Designing a Minibinder for a Streptobacillus moniliformis DUF4116 Protein

The target is a DUF4116 domain-containing protein from Streptobacillus moniliformis, possibly just one domain of it. Its site is a stretch of helices and loops where aromatic side chains mix with polar and charged ones.

Target sequence: NGGSLEYASDRLKDDEKIVLEAVKRYGWSLKYASDRLKDDKEVVLETIERYGWSLEYASDRLKDDEEIVLEAVKNNSLSLDYASDRLKND

Starting binder, 92 residues: SIELYLEVFLESAKEFLKKLKEKDPELASAIESLKNSFINKEISPDDFEAALEKYVEKILSKYGDDDELINMMGEAAFNAKALAKAIKKAAQ

This is the structural model for those sequences.
Amino acid sequence: NGGSLEYASDRLKDDEKIVLEAVKRYGWSLKYASDRLKDDKEVVLETIERYGWSLEYASDRLKDDEEIVLEAVKNNSLSLDYASDRLKND
Amino acid sequence: SIELYLEVFLESAKEFLKKLKEKDPELASAIESLKNSFINKEISPDDFEAALEKYVEKILSKYGDDDELINMMGEAAFNAKALAKAIKKAAQ
Repeated sequence: NGGSLEYASDRLKDDEKIVLEAVKRYGWSLKYASDRLKDDKEVVLETIERYGWSLEYASDRLKDDEEIVLEAVKNNSLSLDYASDRLKND
Repeated sequence: SIELYLEVFLESAKEFLKKLKEKDPELASAIESLKNSFINKEISPDDFEAALEKYVEKILSKYGDDDELINMMGEAAFNAKALAKAIKKAAQ
């Protein structure tokens, strides 16, 4: 099943290598990653390059990151709804 | 604008339904009917979102190992929810 990170242990949801493999395959995998990895710019950028709509699951800090938001919006323009208020006005 | 939300939703829905039809034409037809009912304002955004969630769960259950199909669904469902939210906001 492609959604296997959902059922993984908390330790595996916090394993950068496991999560990176999962997000490359499924955009939804970021939803189930640990909060630390949702705040990891490499993990989040890898996800949104393919699945801009996954910006929803990134940390608030990364939703205010110009590089992250530009890449997400390039992939799916509606992703702007999940950017910080500062970037929505830009 | 609502027009942008609609355009983005319809394109992703079209691509997803095209792919789903190859695997499950009856389910694709049911979801297309749901989409048309929403676009034609025959059901509320809330009723649309509730029905959408049921179909998402069903597709995950039946086709959860089809990575391409599931990711196409993820994009279409995200766009659908964004459109529904925009319509509700505009009605306020």

The structures here are computed, so every binding effect is a prediction rather than a measurement. At the start, binder helix 4 runs from the target's Arg25 and Tyr26, past Trp28 and Trp53, to Leu78 and Tyr82, flanked by contacts from helices 1 and 3. Each step mutates the baseline, meaning the best binder so far.

1. Problem: In which direction, if any, do V56M and D66I move binding? Solution: Sharply downward, by prediction. The binder's Val56, in helix 3, only grazes the target's Trp28, and its loop residue Asp66 has no lasting contact. The variant cannot be placed reliably on the target, and such sparse contacts do not explain why. Neither mutation is kept.

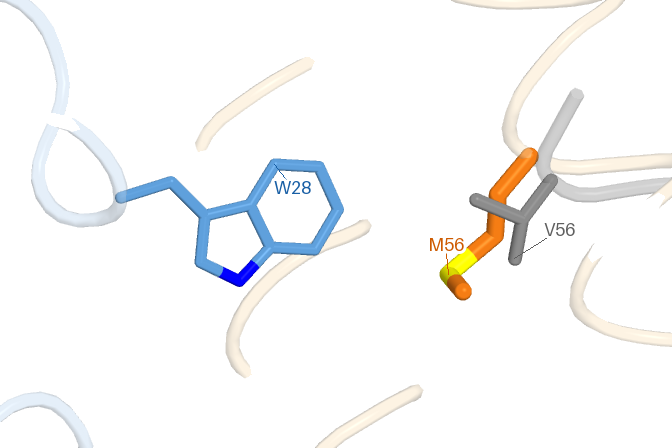
V56M beside the target's Trp28, with the old side chain gray, the new one orange and target residues blue, as in all the close-ups. In every panel, a dashed line is a polar contact in that particular model; the discussion ignores those that don't recur across predictions.

2. Problem: How does the E75Q and F78Y variant bind compared with the baseline? Solution: It is predicted to bind far more weakly. In binder helix 4, Glu75 rests against the target's Trp53, while Phe78 nestles among the target's Trp53, Asn76, Leu78, Ser79 and Tyr82. Removing a charge and adding a hydroxyl leaves no dependable docked structure. Either could be responsible, and both are dropped.

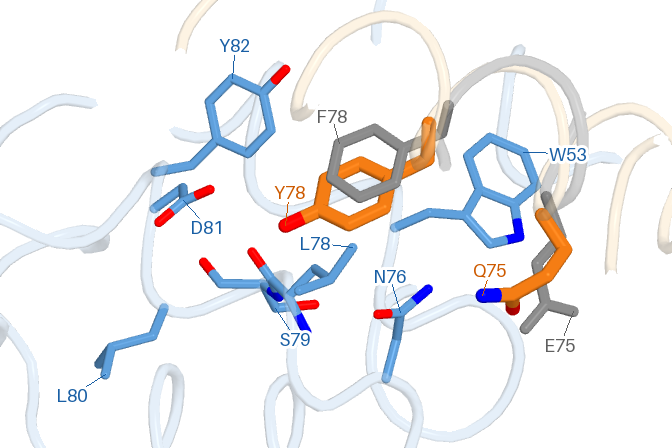
F78Y and E75Q near the target's Trp53, Asn76, Leu78 and Tyr82.

3. Problem: Does D66S undermine what the baseline does well? Solution: No, predicted binding keeps pace. Neither aspartate nor serine at this binder loop position stays in touch with the target, so the charge appears dispensable. The baseline stands.

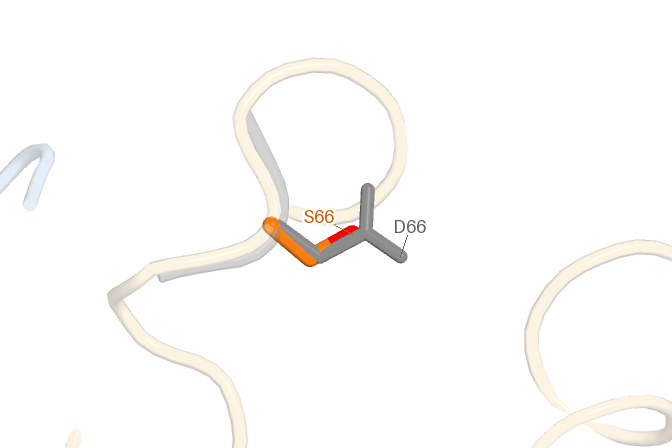
D66S, with no target residue close enough to draw.

4. Problem: With N71Y and A82W, would the binder hold the target more firmly? Solution: No, it is expected to hold much less firmly. In binder helix 4, Asn71 hydrogen-bonds to the target's Tyr51 and the backbone of Arg25 and Gly27, while Ala82 skims the target's Leu78 and Asp81. No convincing complex emerges. Either large ring may crowd the interface, and tyrosine cannot copy the amide's bonding geometry. Both are discarded.

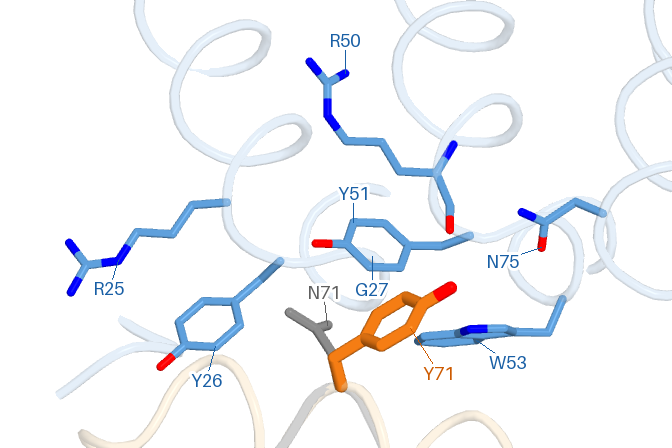
N71Y, laid onto the earlier design's pose, near the target's Arg25, Tyr26, Gly27 and Tyr51.

5. Problem: Which way, if any, do D67M and G74W shift binding? Solution: No real shift is predicted. In binder helix 4, Met67 still touches the target's Arg25 and Tyr26 but gives up aspartate's salt bridge and hydrogen bond to them. The binder's Trp74 leans on the target's Trp28 and Trp53, which glycine scarcely reaches. Meanwhile, binder Ile70 leaves target Tyr26, and binder Met73 leaves target Trp28. Gains and losses may cancel, and the baseline stays.

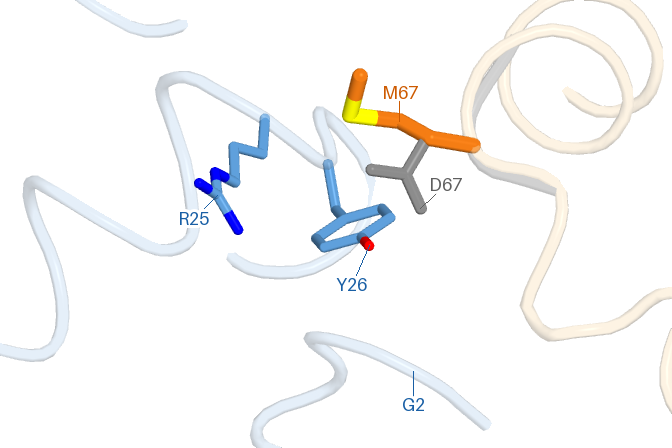
D67M beside the target's Arg25 and Tyr26.

6. Problem: How does V8F bind relative to the baseline? Solution: More weakly, according to the prediction. Val8, in binder helix 1, makes a compact nonpolar contact with the target's Leu78. With phenylalanine, the binder's position becomes uncertain, suggesting that a rigid ring fits this space poorly. Valine stays.

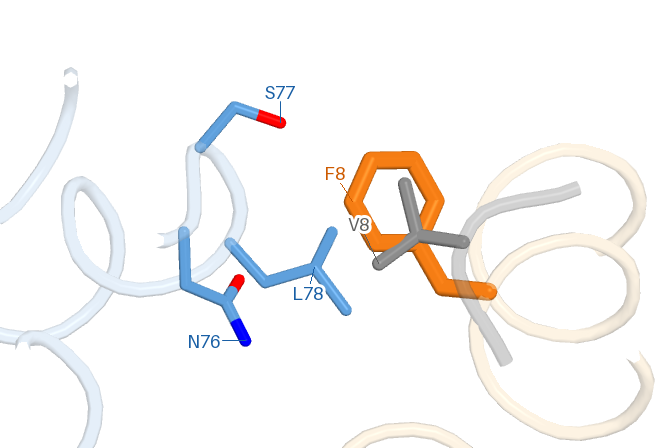
V8F near the target's Asn76, Ser77 and Leu78.

7. Problem: Do V8I and I70V erode the baseline's hold? Solution: No, the modelled hold is about equal. The binder's Ile8 meets the target's Leu78 as valine does. In binder helix 4, the shorter Val70 retains the target's Tyr26 but no longer reaches Trp28. These modest aliphatic swaps seem tolerable together, but neither is adopted.

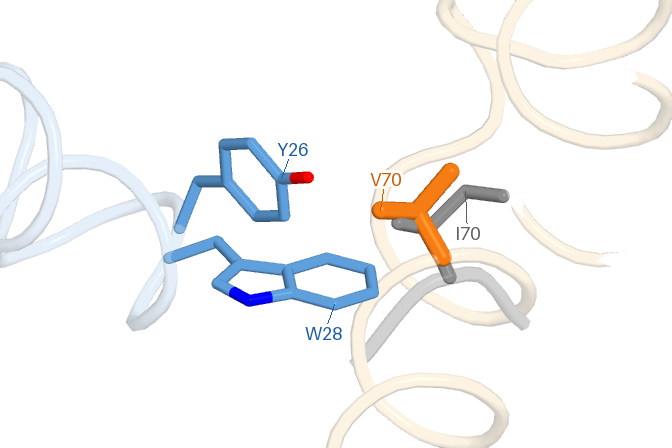
I70V beside the target's Tyr26 and Trp28.

8. Problem: Would A82V give the binder a firmer grip? Solution: Yes, a firmer grip is predicted. Where alanine only brushes the target's Leu78 and Asp81, the binder's Val82 sits against both, probably filling spare room. The target's Asp81 also changes partners, losing its hydrogen bond and packing with binder Tyr5 and forming a salt bridge with binder Lys85. A82V joins the baseline.

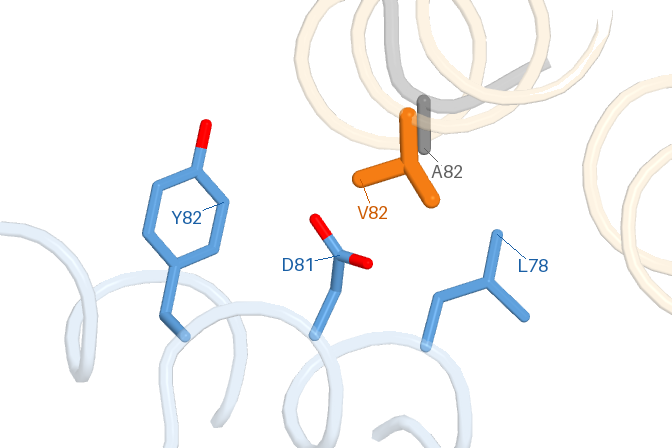
A82V near the target's Leu78, Asp81 and Tyr82.

9. Problem: Does L60F move binding up, down or neither way? Solution: Neither way, as modelled. Leu60, in binder helix 3, lies against the target's Trp28. Phenylalanine keeps that contact and reaches the target's Tyr26, while binder Val56 settles against Trp28. This aromatic patch seems to accept either hydrophobic residue without rewarding the extra contact. Leucine remains.

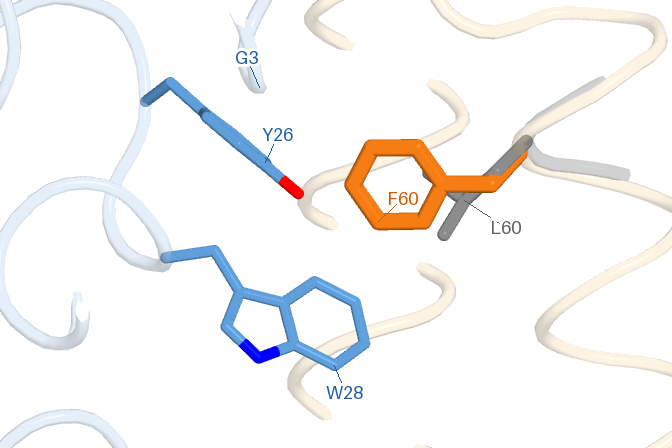
L60F beside the target's Tyr26 and Trp28.

10. Problem: How does the N71E and V82A variant compare with the baseline? Solution: Its predicted binding is far weaker. The binder's Asn71 bonds to the target's backbone and Tyr51, and its Val82 covers the target's Leu78 and Asp81; the variant finds no credible placement. Because Ala82 already docks in the starting design, N71E is the likely main cause. Glutamate is longer, charged and unable to donate hydrogen bonds as an amide does. Neither mutation is retained.

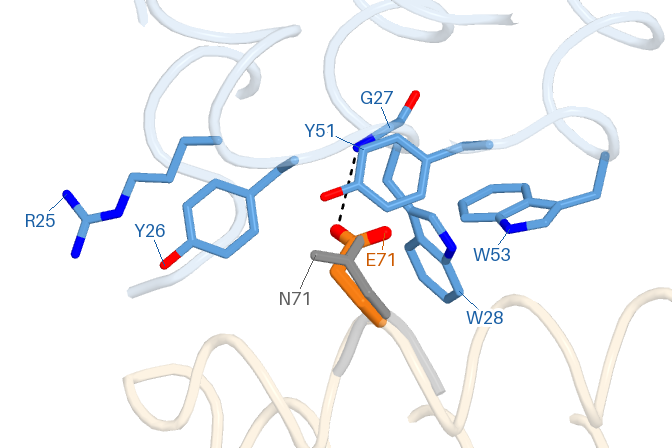
N71E near the target's Arg25, Gly27 and Tyr51.

11. Problem: Do E75A and K85F undercut the baseline? Solution: Yes, severely, by prediction. In binder helix 4, alanine removes most of the side chain that meets the target's Trp53, and phenylalanine cannot form Lys85's salt bridge to the target's Asp81. No trustworthy arrangement results. The two losses cannot be separated, and the baseline is unchanged.

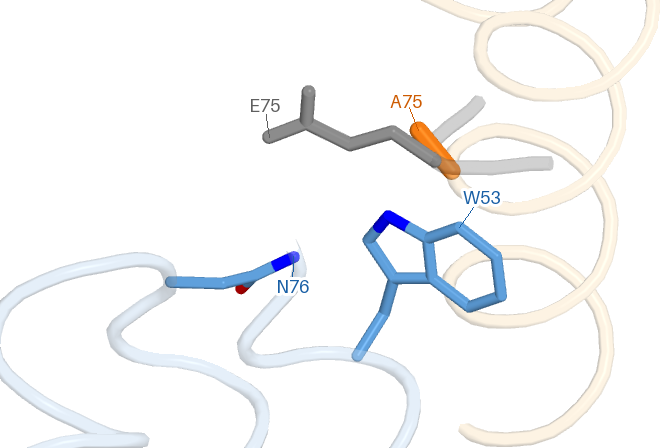
E75A beside the target's Trp53 and Asn76.

12. Problem: Would N71E and F78V make the binder hold more firmly? Solution: No, far less firmly in the model. The binder loses Asn71's hydrogen-bonding amide and the Phe78 ring that spans the target's Trp53, Leu78, Ser79 and Tyr82, and its docking is unresolved. Valine may be too small here, but N71E, already suspect from step 10, could suffice to explain the result. Both are set aside.

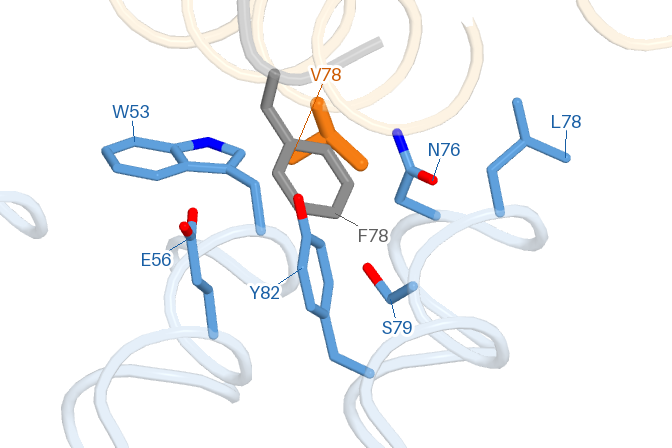
F78V among the target's Trp53, Leu78, Ser79 and Tyr82.

13. Problem: In which direction, if any, do L60R and V82K take binding? Solution: Steeply downward, in the prediction. The binder's Leu60 meets the target's Trp28, and its Val82 meets the target's Leu78 and Asp81. With long, positive side chains at both, no clear binding mode appears. Burying either charge may be costly, even with an aspartate nearby. The baseline carries on.

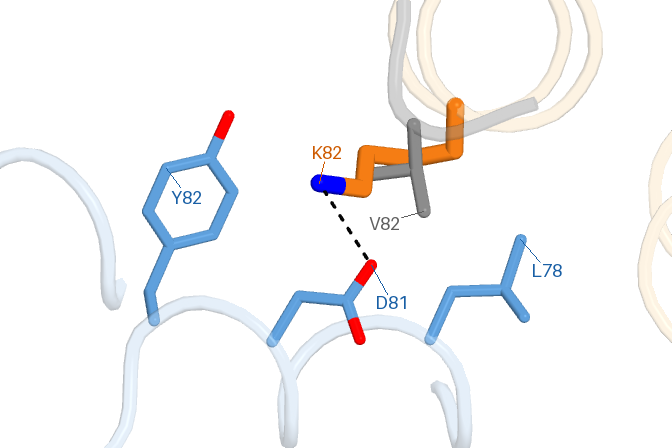
V82K near the target's Leu78, Asp81 and Tyr82.

14. Problem: How does the E75D and K85H variant bind beside the baseline? Solution: It is expected to bind more weakly. The binder's Asp75 keeps the target's Trp53 and hydrogen-bonds to Asn76, but its His85 loses the salt bridge to the target's Asp81 and only grazes Tyr82. Binder Tyr5 regains its bond to Asp81, and binder Val56 and Phe78 gain contact, while binder Ile70 and Met73 slip off the target's Trp28. The losses apparently outweigh the gains, so neither mutation stays.

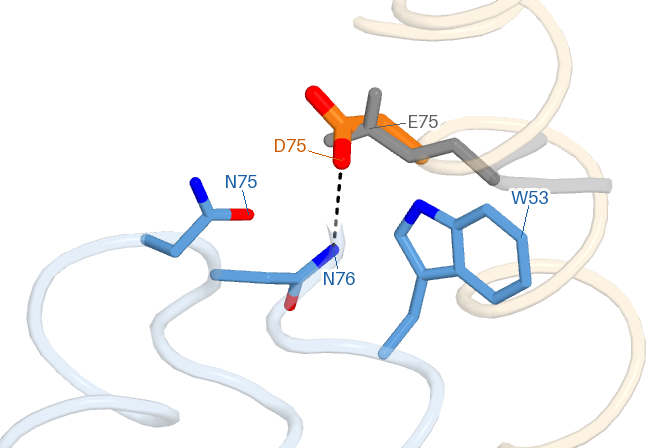
E75D near the target's Trp53, Asn75 and Asn76.

15. Problem: Does V8Y compromise what the baseline achieves? Solution: Yes, predicted binding falls. The binder's Tyr8 preserves contact with the target's Leu78 and adds a hydrogen bond to Ser77, while binder Val56 meets the target's Trp28. These contacts do not explain the decline, though together with V8F it suggests that rings suit position 8 poorly. Valine is retained.

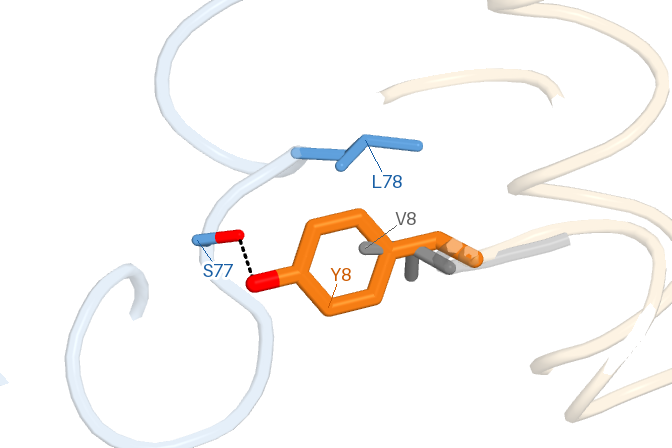
V8Y beside the target's Ser77 and Leu78.

16. Problem: With L4Y and D67P, would the binder grip more firmly? Solution: Yes, much more firmly, by prediction. In binder helix 1, Leu4 has no stable contact, whereas Tyr4 hydrogen-bonds to the target's Ser77 and lies against Ser77 and Leu78. The binder's Pro67 trades aspartate's polar bonds for packing against the target's Arg25 and Tyr26, and may stiffen the start of helix 4. The backbone of binder Gly64 now bonds to target Tyr26, and binder Phe78 reaches target Asn76. Neither mutation can be credited alone; both enter the baseline.

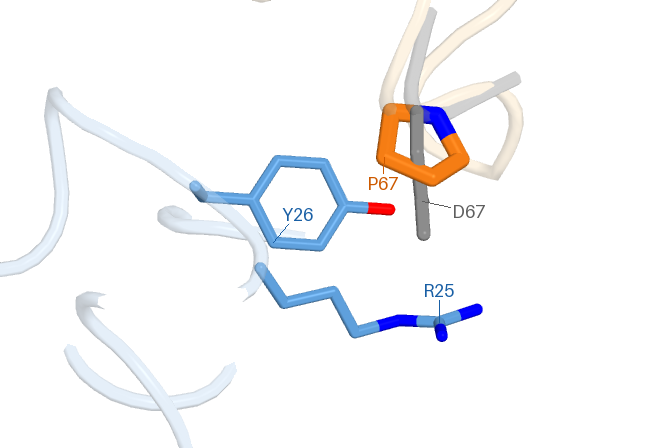
D67P beside the target's Arg25 and Tyr26.

17. Problem: Which way, if any, does binding go with K81A and V82L? Solution: Downward, as computed. In binder helix 4, Ala81 loses lysine's salt bridge to the target's Glu56. The binder's Leu82 extends its contacts to the target's Tyr82, but binder Lys85 loses its bridge to target Asp81 as binder Tyr5 returns there. Binder Gly64 also gains a backbone bond to target Gly2. The lost charge pairs may outweigh these additions. Both mutations are dropped.

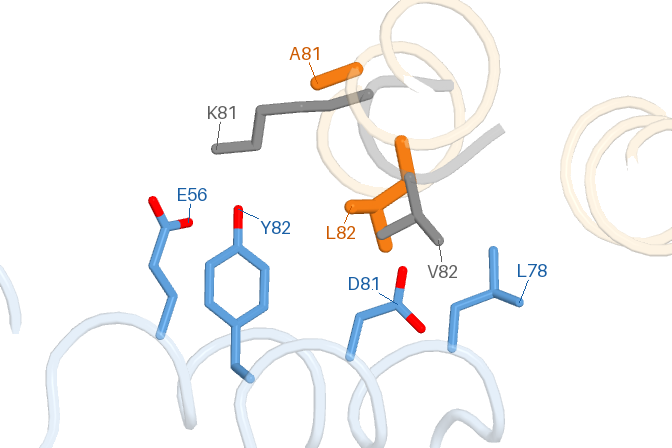
V82L and K81A near the target's Glu56, Leu78, Asp81 and Tyr82.

18. Problem: How does the Y5K and F78H variant bind against the baseline? Solution: About equally, in the prediction. Lys5, in binder helix 1, touches the target's Leu78 as tyrosine does. The binder's His78 keeps the target's Trp53 and Tyr82, leaves Asn76, Leu78 and Ser79, reaches Trp28, and hydrogen-bonds to Glu56 and Tyr57. Binder Val82 gains target Tyr82, while binder Glu75 loses a hydrogen bond to target Asn76. A polar ring seems able to compensate through different partners, but the baseline stands.

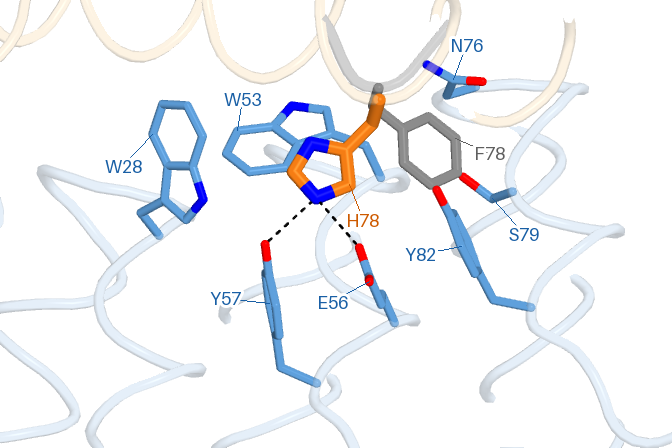
F78H among the target's Trp28, Trp53, Glu56, Tyr57 and Tyr82.

The best design is the one from step 16, carrying L4Y, D67P and A82V. It is predicted to bind far better than the starting design, with a confidently modelled interface.

Final sequence: SIEYYLEVFLESAKEFLKKLKEKDPELASAIESLKNSFINKEISPDDFEAALEKYVEKILSKYGDDPELINMMGEAAFNAKVLAKAIKKAAQ

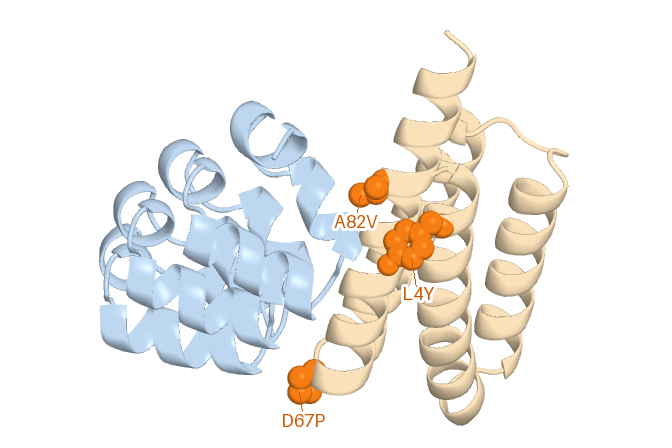
The final complex, with the target pale blue, the binder pale orange and the side chains that differ from the start as orange spheres.

What does this target want from a binder? Around the target's Leu78, the predictions favor compact aliphatic side chains at binder positions 8 and 82, with valine preferred over alanine at 82. They also favor binder Tyr4, reaching the target's Ser77, together with Pro67 against the target's Arg25 and Tyr26.

In the middle of the site, they favor keeping the binder's Asn71 for its bonds to the target backbone, and a ring at binder position 78: phenylalanine, or histidine when accompanied by Y5K. Hydrophobic binder residues at 60, 70 and 73 cover the target's Trp28, and binder Glu75 and Asn79 bond to the target's Asn76. Binder Lys81 and Lys85 pair with the target's Glu56 and Asp81. Glu75 and both lysines look worth keeping, although each is only mutated alongside another residue.

The predictions argue against aromatic rings at binder position 8 and against replacing Asn71, and less certainly against positive charges at 60 and 82 or tryptophan at 82. Added contacts alone do not guarantee better predicted binding.